# Worked Problems: A Nanobody Against TRAF3-Interacting Protein 1

The target is TRAF3-interacting protein 1 from Neoptera, a large group of insects; the chain shown may be one domain of it. The binder is a nanobody, a single antibody domain that reaches its target mainly through three loops, CDR1, CDR2 and CDR3. Structures and outcomes alike are computed, not measured, so experiments could disagree with the binding effects described here.

Target sequence: MADNVKPDVIKKTQQMLLPYFTEPPLTEKLLRKPPFRYIHDIITTIIKKTGFLDGLFTAAELQSESLKDRSSKIKFLNKLIYVVESTTGEHLSVKANKIIAGLEPAKTNQLLQLIGKALKNKVECGIKWLS

Starting binder sequence: QVQLVESGGGVVQPGRSLRLSCAASGSTSSIFAMGWYRQAPGKQRELVASILSRSGETNYADSVKGRFTISRDNSKNTMYLQMNSLKPEDTAVYYCYAYLIYLSGGRVTSQEDYWGQGTQVTVSS

Predicted structure:
């Protein structure tokens, strides 16, 4: 019964994020076990296209080649998790070290889904992401 | 902004224990993480231990794992470092540290570091 993520979870992630970007592609293969570089690409794209999370990361943190060691990846993910929880008021059980290890991908998908929820709430309220 | 006040430093023999405290006041609801850094004479300041404000997840430098324990009392906005089995190599000024992330309307408006003044820990026979 491993940490396999169910297809319905993957489909929900795709449905919630596809309105905002098509690249990087939200493939079942990548969402079943998302590598850090893939998550990083998703986040940088969301910042660029929507402005959500703007101001959270330094210019260096937005360059994937600058995040080479484990501690810098953990810091990136912990800041991301903190802000997504803070903006939505919802709890996430995902842990940064598990994401980096490719473990518990269902929880990683929950993080991505909550990002999609945050984006939907802002669009539906007509609120711009700008200052 | 926060103000950080350390206490609990001192001079102890090797193998003994000390407990450091750091009281935080001010904008404590914006604290993302807290931690302890130390700086020995002639060396760079190094991370000893950290704790995330919401989850309580901890991280330790390899040199202190198994000997030091970081904890936080949310009701008092106070962080602790329990230092057991102290060695002469642990001699340093220990600094309380806090990292704050400020939000307004889902947007990060600023991120700031705050440091305490430091407390001396000396381990010598």
């Amino acid at each position: 019964m491993a940490d396999n993520v169910k297809p319905d979870v993957i489909k929900k992630t795709q449905q919630m994020l596809l309105p905002y970007f098509t690249e990087p592609p939200l493939t079942e293969k990548l969402l079943r076990k998302p590598p850090f570089r893939y998550i990083h690409d998703i986040i940088t794209t969301i910042i660029k296209k929507t402005g959500f999370l703007d101001g959270l990361f330094t210019a260096a943190e937005l360059q994937s080649e600058s995040l080479k060691d484990r501690s810098s990846k953990i810091k990136f993910l912990n800041k991301l998790i903190y802000v997504v929880e803070s903006t939505t008021g919802e709890h996430l059980s995902v842990k940064a070290n598990k994401i980096i290890a490719g473990l518990e991908p269902a929880k990683t998908n929950q993080l991505l889904q909550l990002i999609g929820k945050a984006l939907k709430n802002k669009v539906e309220c007509g609120i711009k992401w700008l200052s | 902004q926060v103000q950080l006040v350390e206490s609990g430093g001192g001079v102890v023999q090797p193998g003994r224990s000390l407990r450091l405290s750091c009281a935080a006041s001010g904008s404590t609801s914006s604290i993302f993480a807290m931690g302890w850094y130390r700086q020995a004479p002639g060396k760079q300041r190094e991370l000893v231990a950290s704790i995330l404000s919401r989850s309580g997840e901890t991280n330790y430098a390899d040199s202190v794992k198994g000997r030091f324990t970081i904890s936080r009392d949310n009701s008092k906005n106070t962080m602790y470092l329990q230092m057991n089995s102290l060695k002469p190599e642990d001699t340093a000024v220990y600094y309380c540290y806090a990292y704050l992330i400020y939000l307004s309307g889902g947007r990060v408006t600023s991120q700031e570091d705050y440091w305490g003044q430091g407390t001396q820990v000396t381990v010598s026979s």

Residues are numbered sequentially along each chain, not by an antibody scheme.

The site poses a mixed chemical problem. One part is helical: target K75, N78, K79, Y82, V83, E85 and S86 offer positive charge, negative charge, polar groups and an aromatic ring close together. Beside it lies a loop, target F52 to F57, with greasy side chains, an acidic D54 and exposed backbone. In the starting model, binder F32 (CDR1) packs on N78, K79 and Y82, while R54 (CDR2) pairs with E85. In CDR3, I101, L103 and V108 supply greasy contacts, R107 pairs with D54, and Q111 hydrogen-bonds to the backbone of G55 and L56. Each variant below changes the working design, which is replaced only when a variant is predicted to be better.

1. Q: Would S29Y→/F32→G/I101→V tighten or loosen the grip on the target?
A: Loosen it, by a large predicted margin, so the starting design stays the working design. F32 packs on target N78, K79 and Y82, I101 packs on L56, K79 and Y82, and S29 only grazes Y82. The model finds no reliable placement for the variant. A likely contributor is G32, which has no side chain to replace the phenylalanine ring, though the mutations are not separated.

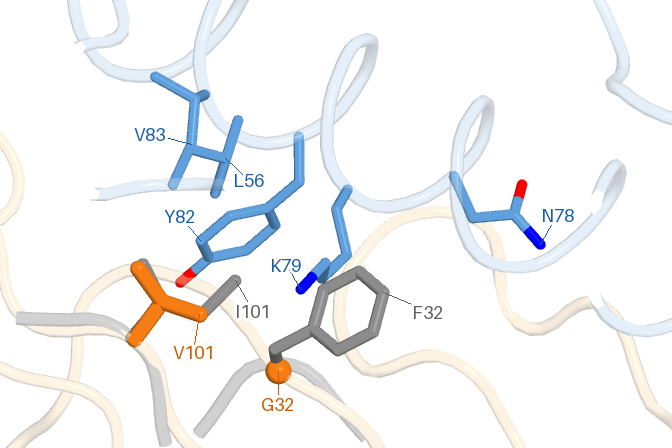
Close-up of F32→G and I101→V laid onto the earlier design's pose, with old side chains gray, new ones orange and target residues L56, N78, K79, Y82 and V83 blue. Dashes in these pictures mark polar contacts in a single prediction; some don't hold up in repeat predictions, and the text doesn't count them.

2. Q: Can S30→N/L103→V be regarded as beneficial for engagement of the target?
A: No, it is predicted to be strongly detrimental, and the working design is unchanged. S30, in CDR1, lies near target Y82, and L103, in CDR3, packs on V83. Both replacements are modest, yet the predicted pose becomes unreliable. The contacts do not explain so large a drop.

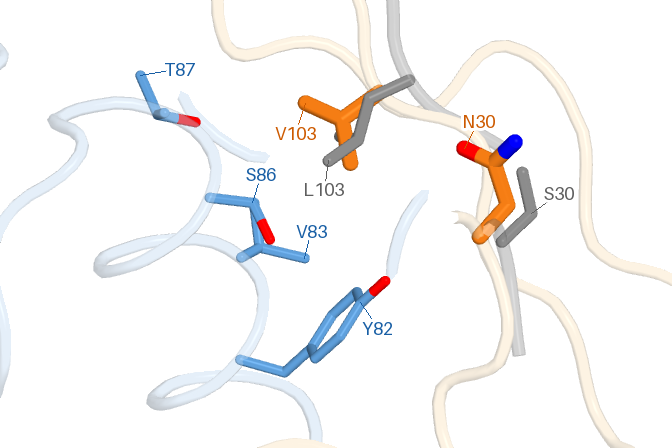
Close-up of S30→N and L103→V near target residues Y82, V83, S86 and T87.

3. Q: Is the A33→Q/L103→V variant worth pursuing for binding?
A: Yes, it is predicted to bind better, and it becomes the working design. V103 still packs on target V83, while Q33 in CDR1 makes no steady contact with the target. Elsewhere, the backbones of S29 and S30 gain hydrogen bonds to Y82, and the backbone of G106 gains one with that of L53. In exchange, R54 loses hydrogen bonds to the Y82 backbone and S86, and Q111 loses one to K79. The gains may outweigh the losses, but credit cannot be divided between the mutations.

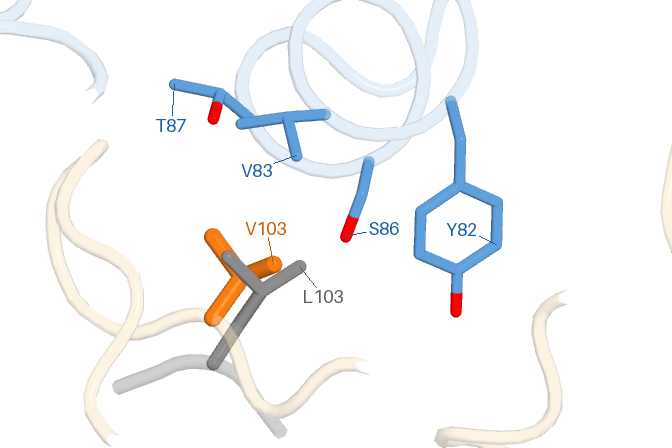
Close-up of L103→V near target residues Y82, V83, S86 and T87.

4. Q: I hope you don't mind my asking, but does S30→K/I31→L/V108→G reduce how well the binder holds onto the target?
A: Yes, the predicted hold is greatly reduced, and the working design stays. The S30 backbone hydrogen-bonds to target Y82, which I31 merely brushes. V108 packs on G55 and L56, and its backbone bonds with that of D54. No dependable pose survives. Glycine at 108 removes the greasy side chain that did the packing, which may be part of the reason.

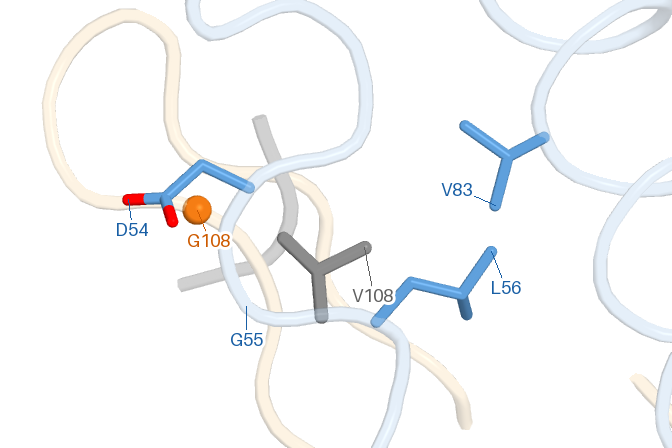
Close-up of V108→G laid onto the earlier design's pose, with target residues D54, G55, L56 and V83.

5. Q: Would the I31→W/R54→L/V103→M variant bind the target better or worse than the working design?
A: Far worse, according to the prediction, so nothing is carried forward. R54 packs on target Y82 and E85 and forms a salt bridge with E85; V103 packs on V83, and I31 sits at the edge of Y82. The model cannot place the variant with confidence. Leucine is uncharged and cannot pair with E85, a plausible share of the loss.

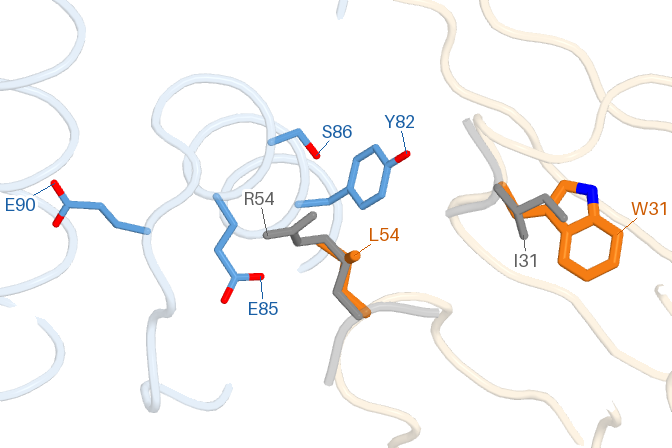
Close-up of I31→W and R54→L near target residues Y82, E85, S86 and E90.

6. Q: Should I prioritize L52→T/R54→N/R107→N when choosing which binders to make?
A: No, deprioritize it; predicted binding falls sharply, and the working design stands. Here the pose holds, so the contacts can be compared. T52 only skims target N78, where L52 packed. N54 still packs on Y82 and hydrogen-bonds to E85, but the salt bridge is gone. N107 likewise loses the salt bridge with D54. A new hydrogen bond from E57 to N78 does not rescue the variant. The probable reason is charge: asparagine is neutral, so it cannot replace arginine opposite an acid.

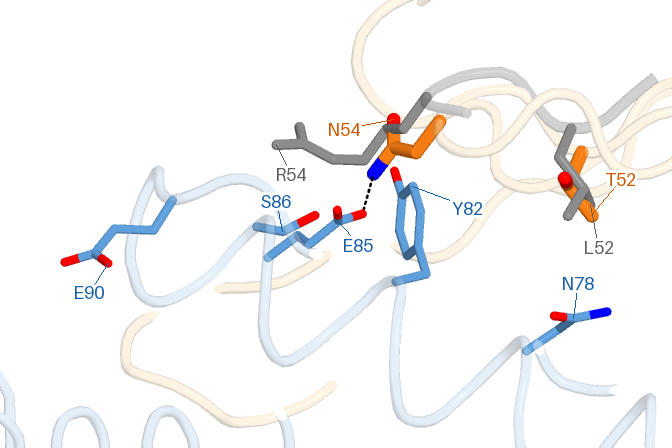
Close-up of L52→T and R54→N near target residues N78, Y82, E85, S86 and E90.

7. Q: Would V103→R/V108→F/Q111→F tighten or loosen the grip on the target?
A: Loosen it, and heavily, in the model's estimate; the working design remains. All these positions are in CDR3. V103 packs on target V83, V108 packs on G55 and L56, and Q111 hydrogen-bonds to the backbone of those same loop residues. The new pose is not trustworthy. One likely problem is that the phenylalanine side chain at 111 cannot form hydrogen bonds like glutamine's.

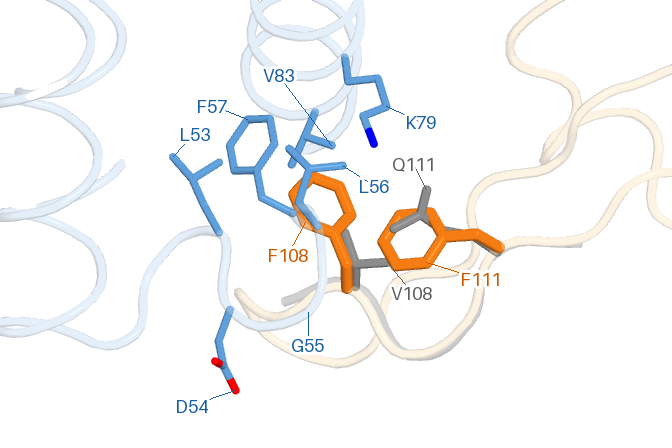
Close-up of V108→F and Q111→F laid onto the earlier design's pose, with target residues L53, D54, G55, L56, F57, K79 and V83.

8. Q: Can S53→N/I101→R be regarded as beneficial for engagement of the target?
A: No, it is predicted to be severely detrimental, and the working design is kept. I101 packs on target L56, K79 and Y82, while S53 in CDR2 has only a marginal contact with Y82. The predicted placement is lost. R101 would bring positive charge close to K79, also positive, so repulsion is a reasonable suspect.

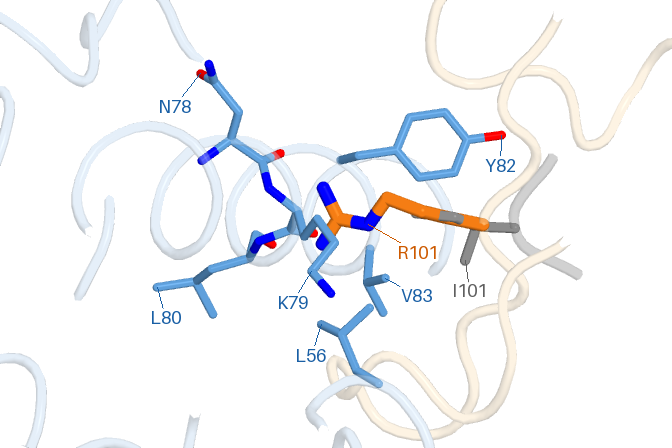
Close-up of I101→R laid onto the earlier design's pose, with target residues L56, N78, K79, L80, Y82 and V83.

9. Q: Is the G105→R/G106→L/Q111→Y variant worth pursuing for binding?
A: No, it is predicted to bind much worse, and the working design does not change. G105 lies near target K122 and W129, the backbone of G106 bonds with that of L53, and the Q111 side chain bonds to the backbone of G55 and L56. None of these contacts can be confirmed in the variant. Large side chains in place of both glycines may crowd the loop, although Q111→Y could also contribute.

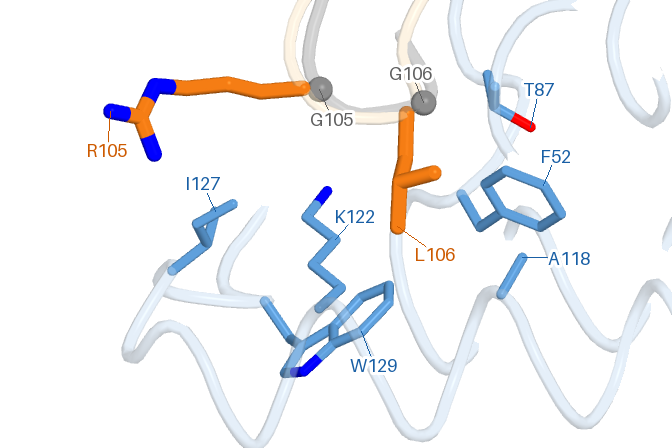
Close-up of G105→R and G106→L near target residues F52, T87, A118, K122, I127 and W129.

10. Q: I hope you don't mind my asking, but does F32→L/Q111→R reduce how well the binder holds onto the target?
A: Yes, the hold is predicted to drop a long way, so the working design stays. F32 packs on target N78, K79 and Y82, and Q111 bonds to the backbone of G55 and L56. The model no longer settles on a pose. Leucine is greasy but smaller than phenylalanine and not aromatic, which may weaken the packing; the part played by R111 is unresolved.

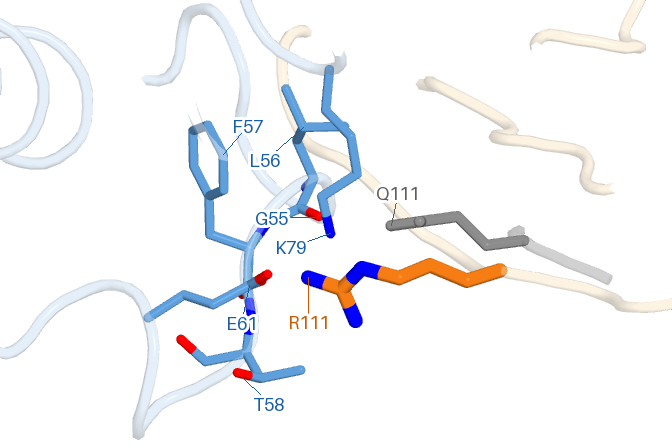
Close-up of Q111→R laid onto the earlier design's pose, with target residues G55, L56, F57, T58, E61 and K79.

11. Q: Would the F32→R/E57→G variant bind the target better or worse than the working design?
A: Far worse, by prediction, and the working design is retained. F32 has the packing role just described, and E57 in CDR2 comes only marginally close to target K95. Again no confident placement emerges. R32 would swap an aromatic ring for a positive charge near K79, a likely source of repulsion.

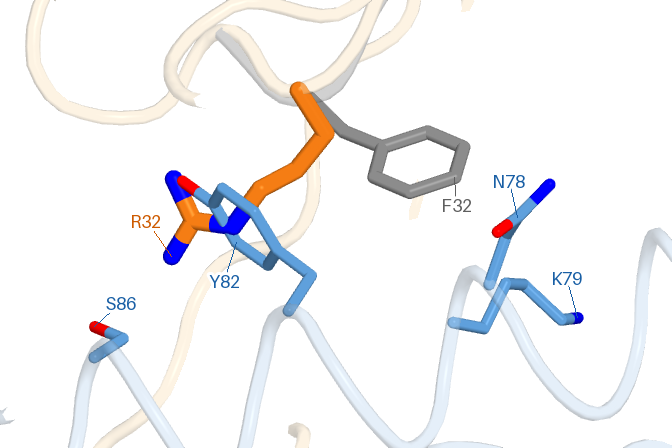
Close-up of F32→R laid onto the earlier design's pose, with target residues N78, K79, Y82 and S86.

12. Q: Should I prioritize S53→N/E57→Q/G106→D when choosing which binders to make?
A: No, deprioritize it; predicted binding falls steeply, and the working design holds its place. Yet D106 packs on target F52 and K122 and forms a salt bridge with K122. R54 regains hydrogen bonds to the Y82 backbone and S86, and V103 reaches S86. On the other side, the backbone bonds of G106 with L53 and V108 with D54 disappear, as does I101's packing on K79. N53 has no steady contact, and Q57 stays peripheral. The contacts give no clear reason for the size of the loss: a new salt bridge does not guarantee a better prediction.

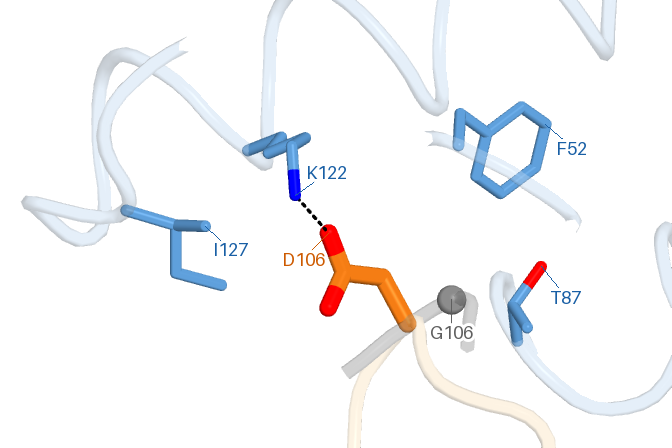
Close-up of G106→D near target residues F52, T87, K122 and I127.

13. Q: Would S30→N/I31→L tighten or loosen the grip on the target?
A: Tighten it, the model predicts, and this variant becomes the working design. The N30 backbone keeps its hydrogen bond to target Y82, and L31 still just brushes that residue. R54 gains hydrogen bonds to the Y82 backbone and S86, and V103 now packs on S86, while the S29 backbone loses its bond to Y82. The stronger R54 network may help, though it is an indirect effect that neither mutation can claim alone.

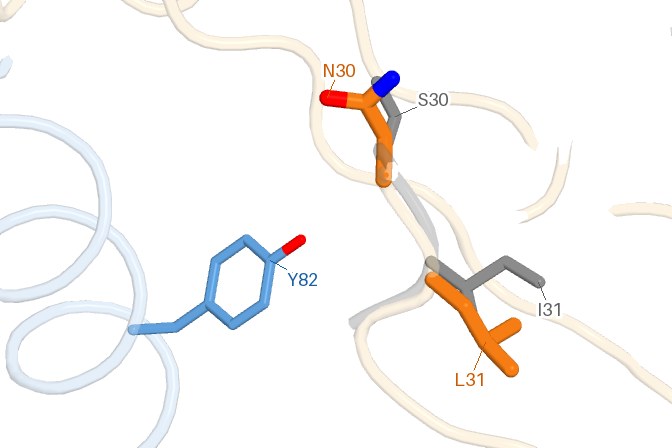
Close-up of S30→N and I31→L near target residue Y82.

14. Q: Can F32→L/R54→M/R107→T be regarded as beneficial for engagement of the target?
A: No, it is predicted to be highly detrimental, and the working design stays. R54 forms a salt bridge with target E85 and bonds to S86 and the Y82 backbone. R107 forms a salt bridge with D54 and bonds to the W129 backbone. F32 packs on N78, K79 and Y82. The variant has no reliable pose. Methionine and threonine carry no charge to pair with the acids, which probably matters.

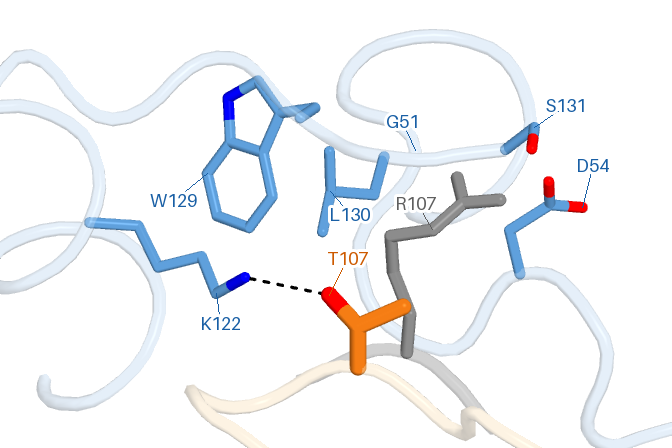
Close-up of R107→T near target residues G51, D54, K122, W129, L130 and S131.

15. Q: Is the S29→P/S53→Y/R54→Y variant worth pursuing for binding?
A: No, it is predicted to bind much worse, and the working design is unchanged. Y54 packs on target I81 and Y82 and hydrogen-bonds to N78, but gives up R54's salt bridge with E85 and its bonds to S86 and the Y82 backbone. P29 still grazes Y82, and Y53 finds no steady partner. V103 also loses S86, and R107 its packing on D54. Tyrosine's lack of positive charge beside E85 is the likeliest single reason.

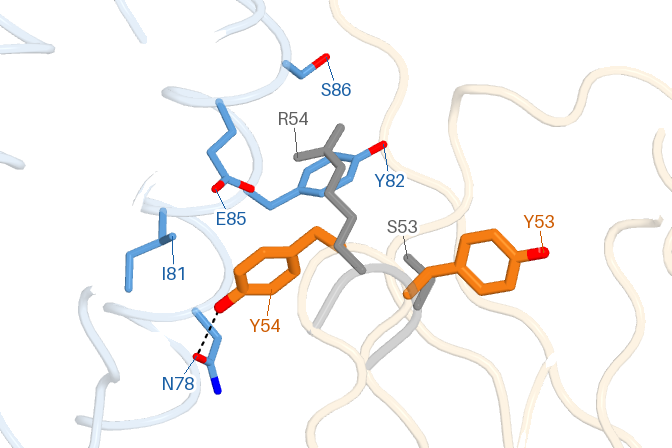
Close-up of S53→Y and R54→Y near target residues N78, I81, Y82, E85 and S86.

16. Q: I hope you don't mind my asking, but does L31→I/Y99→E/S104→N reduce how well the binder holds onto the target?
A: No, the hold is predicted to become firmer, and the variant becomes the working design. Y99, in CDR3, only skimmed target K79; E99 forms a salt bridge with K75. I31 restores the starting residue and still brushes Y82, N104 comes near L130, and Q111 now packs on L56 as well. Opposite charges at E99 and K75 offer a sensible explanation, but the mutations arrive together.

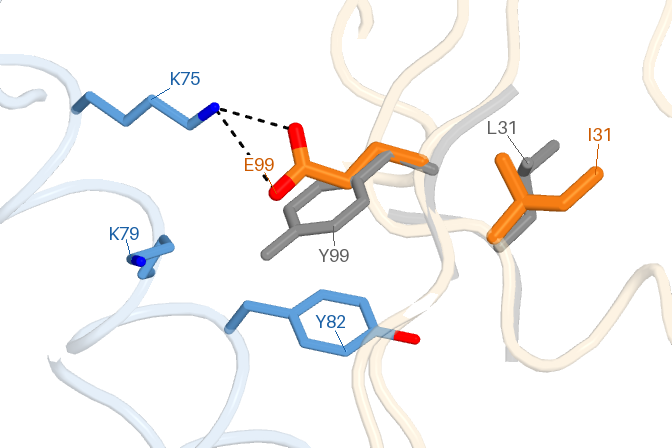
Close-up of L31→I and Y99→E near target residues K75, K79 and Y82.

The last working design is the best overall, and is predicted to be far better than the start. It differs from the start by S30→N, A33→Q, Y99→E, L103→V and S104→N.

Final binder sequence: QVQLVESGGGVVQPGRSLRLSCAASGSTSNIFQMGWYRQAPGKQRELVASILSRSGETNYADSVKGRFTISRDNSKNTMYLQMNSLKPEDTAVYYCYAELIYVNGGRVTSQEDYWGQGTQVTVSS

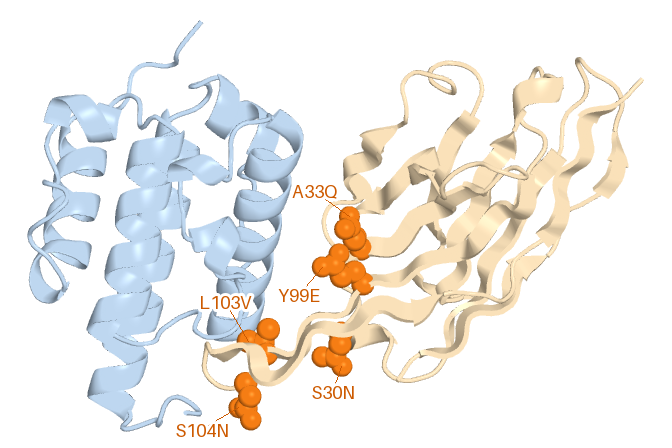
The whole final complex, with the target pale blue, the binder pale orange and the side chains that differ from the start shown as orange spheres.

What does this target want from a binder? The predictions favor an aromatic ring at 32 against N78, K79 and Y82; glycine, leucine and arginine there all accompany large losses. They favor arginine at 54 facing E85 and at 107 facing D54, since every neutral replacement tried falls far behind. They favor greasy side chains at 52, 101 and 108, and glutamine at 111, whose side chain bonds to the loop backbone. Position 103 accepts valine, while methionine and arginine appear only in losing variants. Glutamate at 99, facing K75, is a promising addition.

What should be avoided? The predictions disfavor positive charge at 32 or 101, near K79, and replacements for G106, whose backbone meets L53. These lessons carry some doubt, because every variant combines mutations. S30→N shows why: it appears in one variant that falls far behind and in another that moves ahead, so a mutation is best judged together with its partners.